Nanobody mutations against a DUF503 protein

The target is a DUF503 domain-containing protein from Coprothermobacter.

Target sequence: MFVGSLRLKLLINGSRTLKDKRQVVRSILDTVRSRRNVAAAEVGSLDNTSVAELGFATVNGQMNKVRESVDWIVNFIQDNYDLEILEQEITVY

Starting nanobody (numbered sequentially, not by an antibody scheme): QVQLVESGGGLVQAGGSLRLSCAASGSLSNIFGAGWYRQAPGKQRELVAAIISSGRIRYADSVKGRFTLSRDNAKNTVYLQMNSLKPEDTAVYYCNVIKRGEYWGQGTQVTVSS

Co-folded model of the target and the binder:
């Protein structure tokens, strides 16, 4: 059994209020969960109007499947949202 | 809340062109992104092209230079111009819109014969 953990620190372009940020964060979390079997949450920078820290976790019997899911999440976010990834941390157990 | 209808698919010979259209029945205002995905038999659905709210467009490496994504805001429509088609482009093409959640069309078949 392998567990994949992904922590992202994102700068959300054009976000000026907590409402702006929360709309983007909620869309990311809901869409990722709908496309993949992952747990997802905002895990830091909760009071920052333009920076969000998101955590994701997934489990699989195969390490390559865990890595594929984590890589997919990163690519999906970069492809579909106007933001920059400031920090990325991937851990597989 | 948003319904998406694809059109423009069909059968074409290699080297040919098709233009896919995705018409939205709901508002496309305040979306985060829109684009096209494709799924060939026995393969996972993959991104073809996407446009985000800023207007930045991303293409899959396999279609760069051959496919062009565009958007007509007045018509709530996203287009995919597909040129120099190859048999490996054969797939069901799906329109996708991301707002709070995501919306998918039912897909349009593109078949490229050699």

Every structure and effect on binding described here is a computed estimate, and none has been measured.

1. What happens when the binder's CDR3 takes the mutation glutamate 102 to aspartate? Result: Computed binding goes up sharply, and this design becomes the template, the best so far and the base for further mutations. Aspartate gives up a hydrogen bond to target Ser34 but still lies against Thr31 and forms a salt bridge with Arg35. Binder Arg100 also stops sitting near the like charge of target Arg26. The shorter acid may hold the salt bridge in a better geometry.

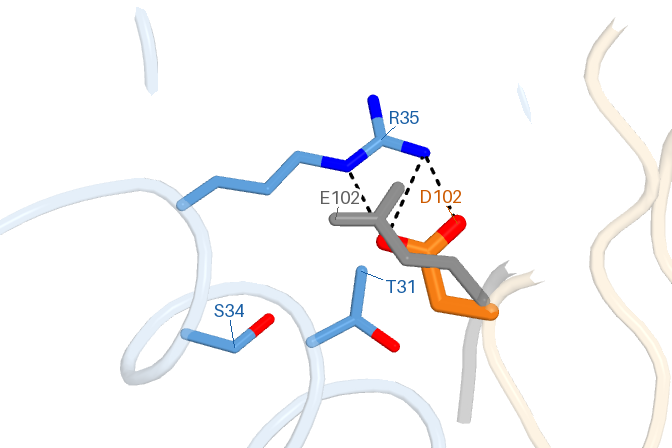
Glutamate 102 to aspartate, with the old side chain in gray, the new in orange, and target Thr31, Ser34 and Arg35 in blue. Only one of the repeated predictions is pictured each time, with dashes for its possible hydrogen bonds; the description keeps to bonds found in a majority of the models.

2. How does isoleucine 52 to serine, in CDR2, fare? Result: Computed binding goes down, so the template stays. Isoleucine rests against target Asn80, Tyr81 and Asp82, whereas serine only hydrogen-bonds to Asp82. Binder Ser53 and Ser54 also gain bonds to Asp82, but Ile98 loses target Tyr81 and Lys99 loses its backbone bond to target Ser27. The new polar contacts apparently do not repay these losses.

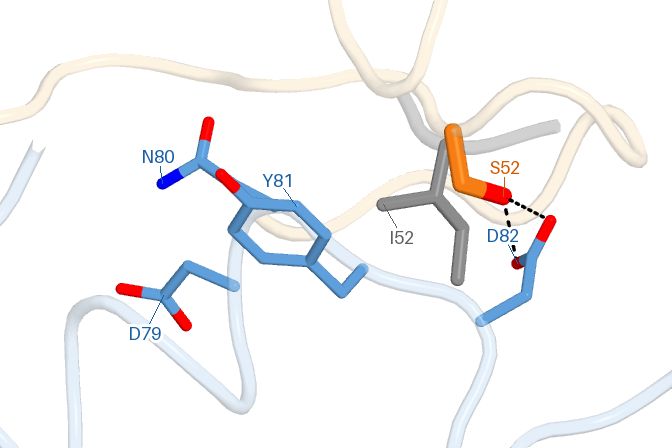
Isoleucine 52 to serine, beside target Asp79, Asn80, Tyr81 and Asp82.

3. What does aspartate 102 to tyrosine do? Result: It sends computed binding far down. The charge that pairs with target Arg35 is gone, and a bulky ring takes its place. That probably disrupts the site, though the binder cannot be placed reliably enough to read new contacts.

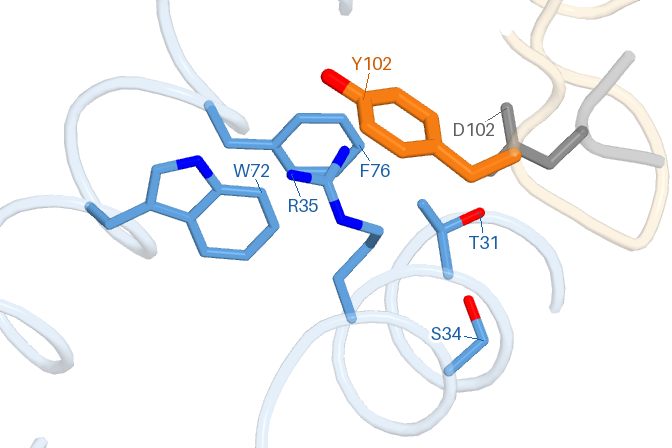
Aspartate 102 to tyrosine, with target Thr31, Ser34, Arg35, Trp72 and Phe76.

4. What if glycine 33 to histidine comes together with alanine 50 to isoleucine? Result: Computed binding drops steeply. The small original residues, in CDR1 and CDR2, only graze the target loop around Asn80, and the mutant has no dependable predicted arrangement. Crowding is plausible, but neither mutation can be blamed alone.

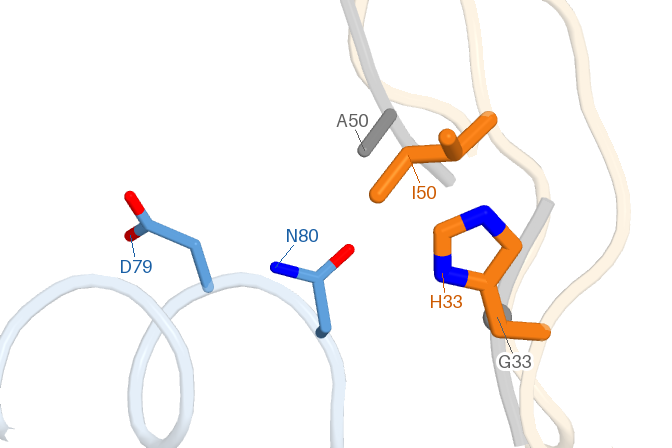
Glycine 33 to histidine and alanine 50 to isoleucine, near target Asp79 and Asn80.

5. Does serine 53 to asparagine, in CDR2, make a difference? Result: Computed binding falls below the template's. Either side chain makes only glancing contact with target Asp82, so the contacts do not explain the decline.

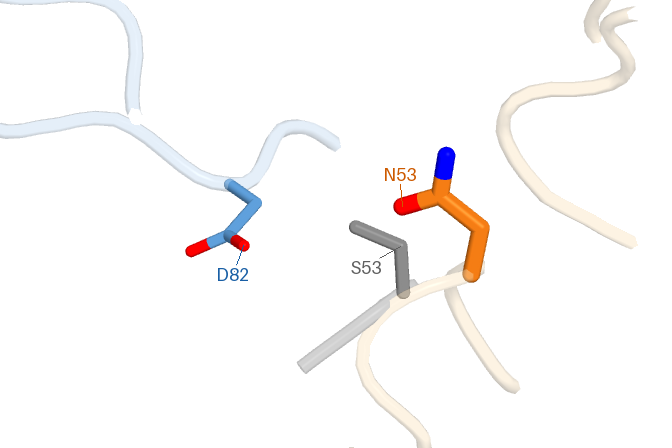
Serine 53 to asparagine, next to target Asp82.

6. How does isoleucine 52 to leucine compare with the template? Result: Computed binding goes down. Leucine still meets target Asn80, Tyr81 and Asp82, and hydrogen bonds appear from binder Tyr37 to Asn80 and from binder Ser54 to Asp82. These contacts offer no reason for the loss, although isoleucine's branching near the backbone may fit this loop better.

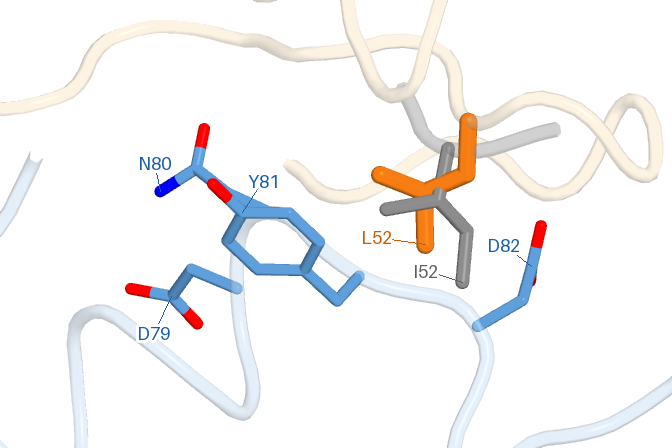
Isoleucine 52 to leucine, with the target stretch from Asp79 to Asp82.

7. What follows from arginine 100 to proline, in CDR3? Result: Computed binding goes up, and Pro100 joins Asp102 in the template. Arginine only brushes target Gln23, while proline's backbone takes over the hydrogen bond to target Ser27 from binder Lys99. Proline restricts backbone motion, so it may steady CDR3 at little cost in side-chain contact.

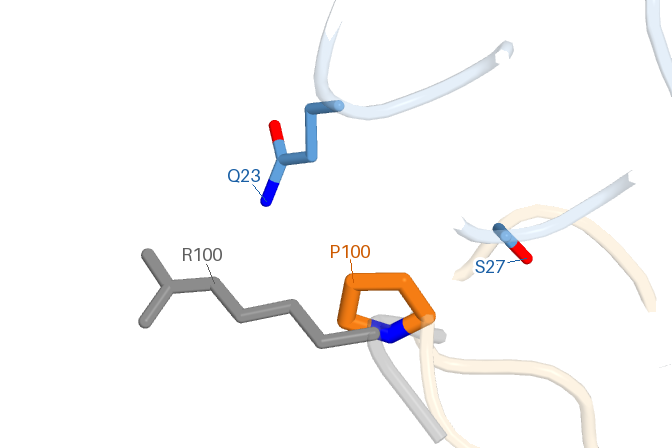
Arginine 100 to proline, near target Gln23 and Ser27.

8. What about isoleucine 52 to glycine with serine 53 to tyrosine? Result: The pair takes computed binding far down. Glycine removes the side chain that covers target Asn80, Tyr81 and Asp82, and tyrosine adds bulk where serine hardly reaches Asp82. No trustworthy complex emerges. Lost packing would agree with round 2, but either mutation could contribute.

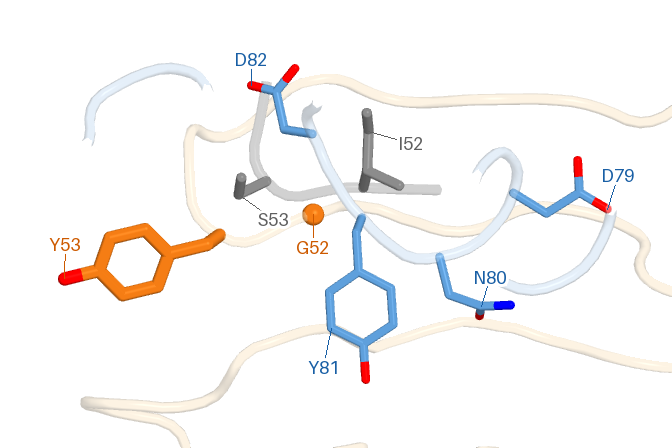
Isoleucine 52 to glycine and serine 53 to tyrosine, with target Asp79 through Asp82.

9. How does the design respond to isoleucine 98 to valine plus proline 100 to tryptophan? Result: Computed binding falls a long way. The shorter valine keeps target Asn80 and Tyr81 but no longer reaches Phe76. Tryptophan finds no lasting partner, and the backbone bond to target Ser27 returns to binder Lys99. Thinner hydrophobic contact, a looser CDR3 or both may be responsible.

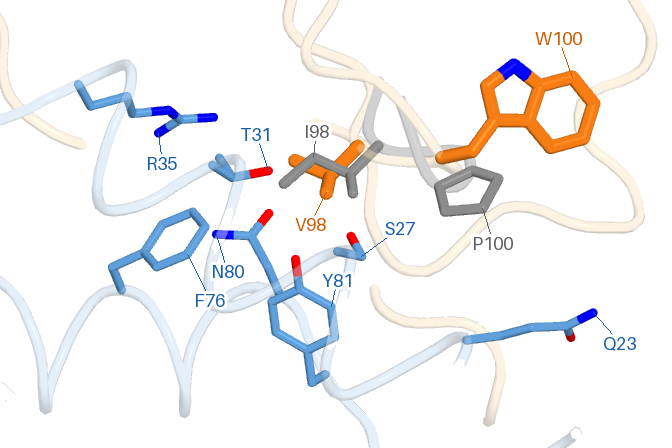
Isoleucine 98 to valine and proline 100 to tryptophan, with target residues including Ser27, Phe76, Asn80 and Tyr81.

10. What is the effect of alanine 34 to methionine, in CDR1? Result: There is a large fall in computed binding. Neither residue holds a contact with the target, yet the interface shifts. Binder Leu47 loses target Asp79 and Pro100 loses target Ser27, while binder Asn30, Ser54 and Arg56 pick up contacts. The larger side chain may disturb the nanobody's own packing.

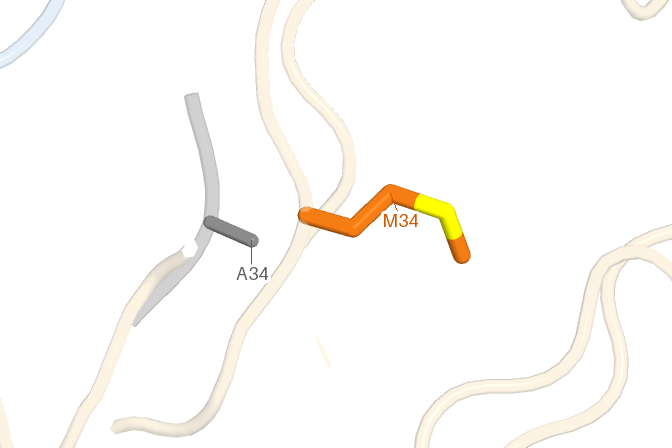
Alanine 34 to methionine, with no target residue close enough to draw.

11. What comes of phenylalanine 32 to isoleucine alongside isoleucine 52 to phenylalanine? Result: Computed binding goes down heavily. In the template, Phe32 spans target Gln23, Val24, Ser27 and Tyr81, and Ile52 also leans on Tyr81. After the swap, the binder's placement is uncertain. Both positions remain hydrophobic, which suggests that shape matters at one or both.

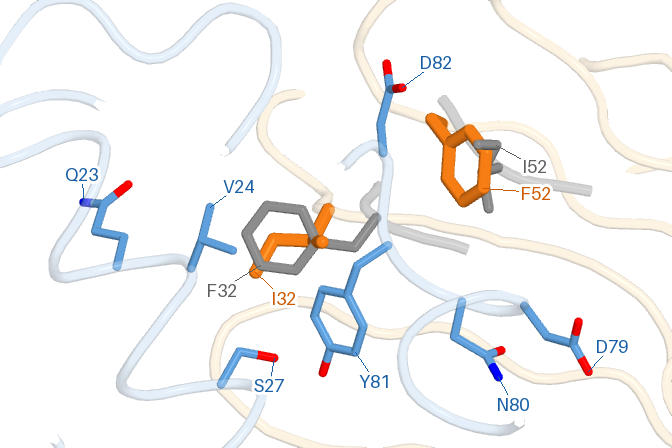
Phenylalanine 32 to isoleucine and isoleucine 52 to phenylalanine, with target Gln23, Val24, Ser27 and Asp79 through Asp82.

12. And isoleucine 52 to tyrosine? Result: Computed binding ends up far below the template's. Isoleucine's fit against target Asn80, Tyr81 and Asp82 gives way to a complex too uncertain to interpret. Taken with serine and leucine, this points to a site that is selective about both size and shape.

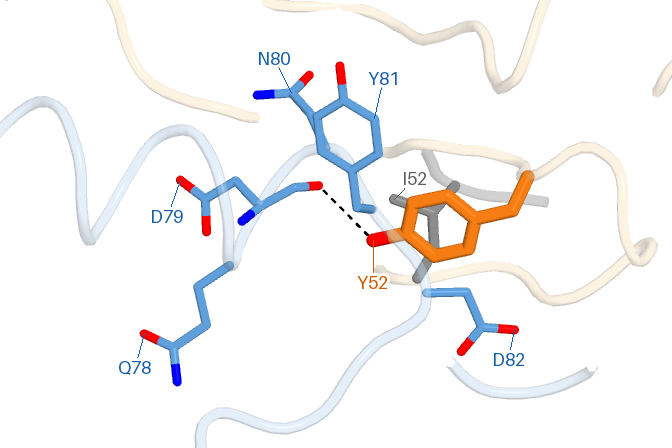
Isoleucine 52 to tyrosine, beside target Gln78 through Asp82.

13. What do serine 53 to histidine and proline 100 to asparagine do together? Result: They bring computed binding down. Histidine, like serine, only skims target Asp82, and asparagine lacks proline's backbone bond to target Ser27. Binder Arg56 gains a hydrogen bond to the backbone of target Tyr81, while Ile98 loses touch with that residue. Removing proline may loosen CDR3, but this round does not separate the mutations.

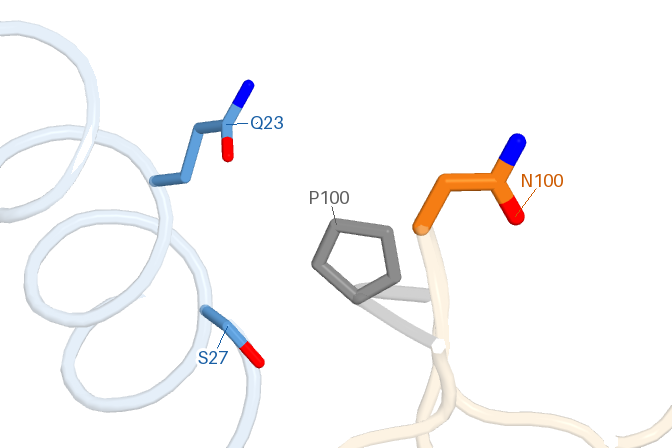
Proline 100 to asparagine, near target Gln23 and Ser27.

14. What happens with isoleucine 31 to phenylalanine and glycine 33 to serine, both in CDR1? Result: Computed binding rises, and both mutations enter the template. Where glycine scarcely meets target Asn80, serine nestles against it and forms a hydrogen bond, though binder Ile98 loses target Tyr81. Position 31 has no persistent target contact before or after. A small hydroxyl suits the amide of Asn80, but an indirect contribution from Phe31 cannot be excluded.

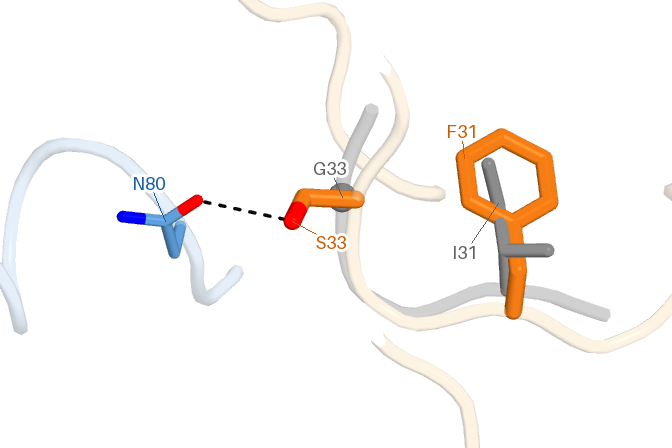
Isoleucine 31 to phenylalanine and glycine 33 to serine, with target Asn80.

15. How do alanine 50 to histidine and asparagine 96 to glutamate fare? Result: Computed binding goes sharply down. Histidine hydrogen-bonds to target Asn80 and the backbone of Asp79, and glutamate turns a hydrogen bond with target Arg35 into a salt bridge. However, binder Leu47, Asp102 and Trp104 lose their packing against target Asp79, Thr31 and Arg35, respectively. The new bonds seem to displace a better overall fit, through either mutation or both.

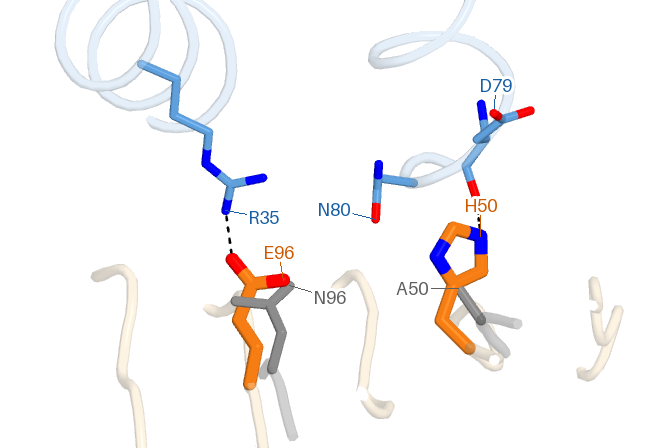
Alanine 50 to histidine and asparagine 96 to glutamate, with target Arg35, Asp79 and Asn80.

16. What does aspartate 102 to glutamate do in the present template? Result: Computed binding drops by a wide margin. The salt bridge to target Arg35 survives and binder Ile98 regains target Tyr81, but position 102 loses its contact with target Thr31. Since binder Arg100 is already gone, aspartate's advantage probably involves its length, beyond any relief of charge repulsion in round 1.

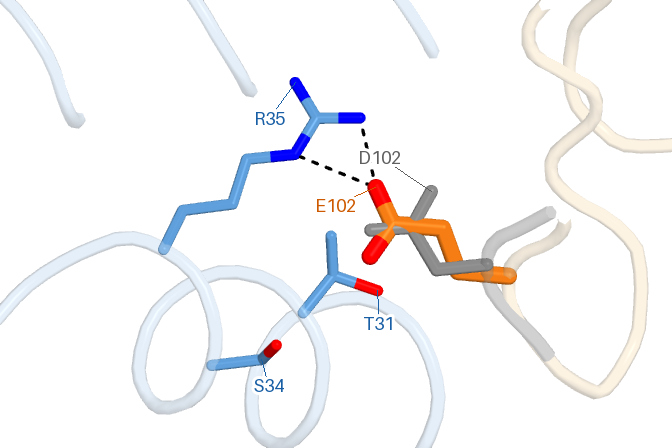
Aspartate 102 to glutamate, beside target Thr31, Ser34 and Arg35.

17. Where does isoleucine 98 to leucine lead? Result: Computed binding holds about level, and the template keeps isoleucine. Leucine retains target Phe76 and Asn80 and adds Thr31 and Tyr81. The extra contacts bring no clear gain, so either side chain seems adequate for this partly aromatic patch.

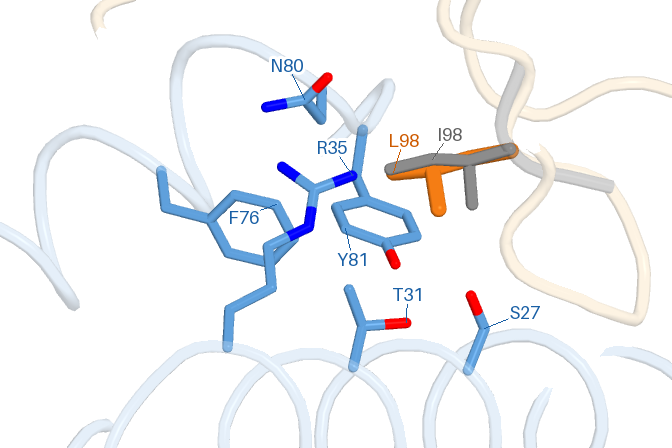
Isoleucine 98 to leucine, with target residues including Thr31, Phe76, Asn80 and Tyr81.

18. What about phenylalanine 32 to glutamine? Result: Computed binding goes down, leaving the template unchanged. Glutamine keeps target Tyr81 but loses Gln23, Val24 and Ser27. A flexible polar chain presumably covers that helical surface less well than a broad aromatic ring.

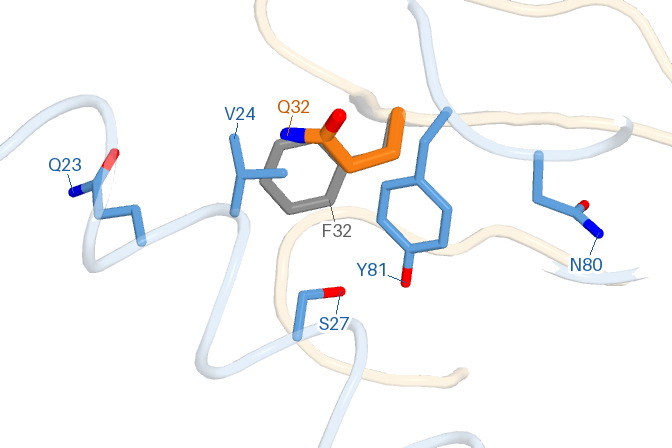
Phenylalanine 32 to glutamine, with target Gln23, Val24, Ser27, Asn80 and Tyr81.

The best design overall comes from round 14 and carries Phe31, Ser33, Pro100 and Asp102. Its computed binding is far above that of the start, and its interface is predicted with confidence.

Final sequence: QVQLVESGGGLVQAGGSLRLSCAASGSLSNFFSAGWYRQAPGKQRELVAAIISSGRIRYADSVKGRFTLSRDNAKNTVYLQMNSLKPEDTAVYYCNVIKPGDYWGQGTQVTVSS

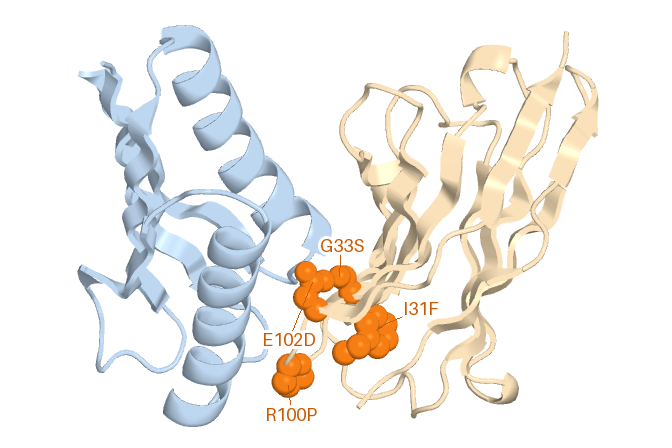
The whole final complex, with the target in pale blue, the binder in pale orange and the side chains that differ from the start as orange spheres.

What does this target want from a binder? Around target Arg35, the predictions favor a short acid at binder position 102 that also lies against target Thr31. Binder Tyr37 and Asn96 hydrogen-bond to the same arginine, and Trp104 rests against it.

Elsewhere they favor well-fitted hydrophobic side chains: phenylalanine at 32 to link the target's Gln23 to Ser27 surface with Tyr81, isoleucine at 52 against Asn80 to Asp82, and isoleucine or leucine at 98 to reach Phe76. Binder Leu47 and Arg58 cover target Asp79. Serine at 33, tested only together with Phe31, gives target Asn80 a small polar partner. Proline is favored at 100, perhaps for loop shape, since its bond to target Ser27 is not among the final design's steady contacts.

The predictions argue against glutamate or tyrosine at 102, against replacing Phe32 or Ile52, and against enlarging Ala34 or Ser53. Bulky residues at 33 and 50 also fare poorly, though only tested in paired mutations. Extra hydrogen bonds or salt bridges do not raise computed binding here when they come with a broad loss of existing packing.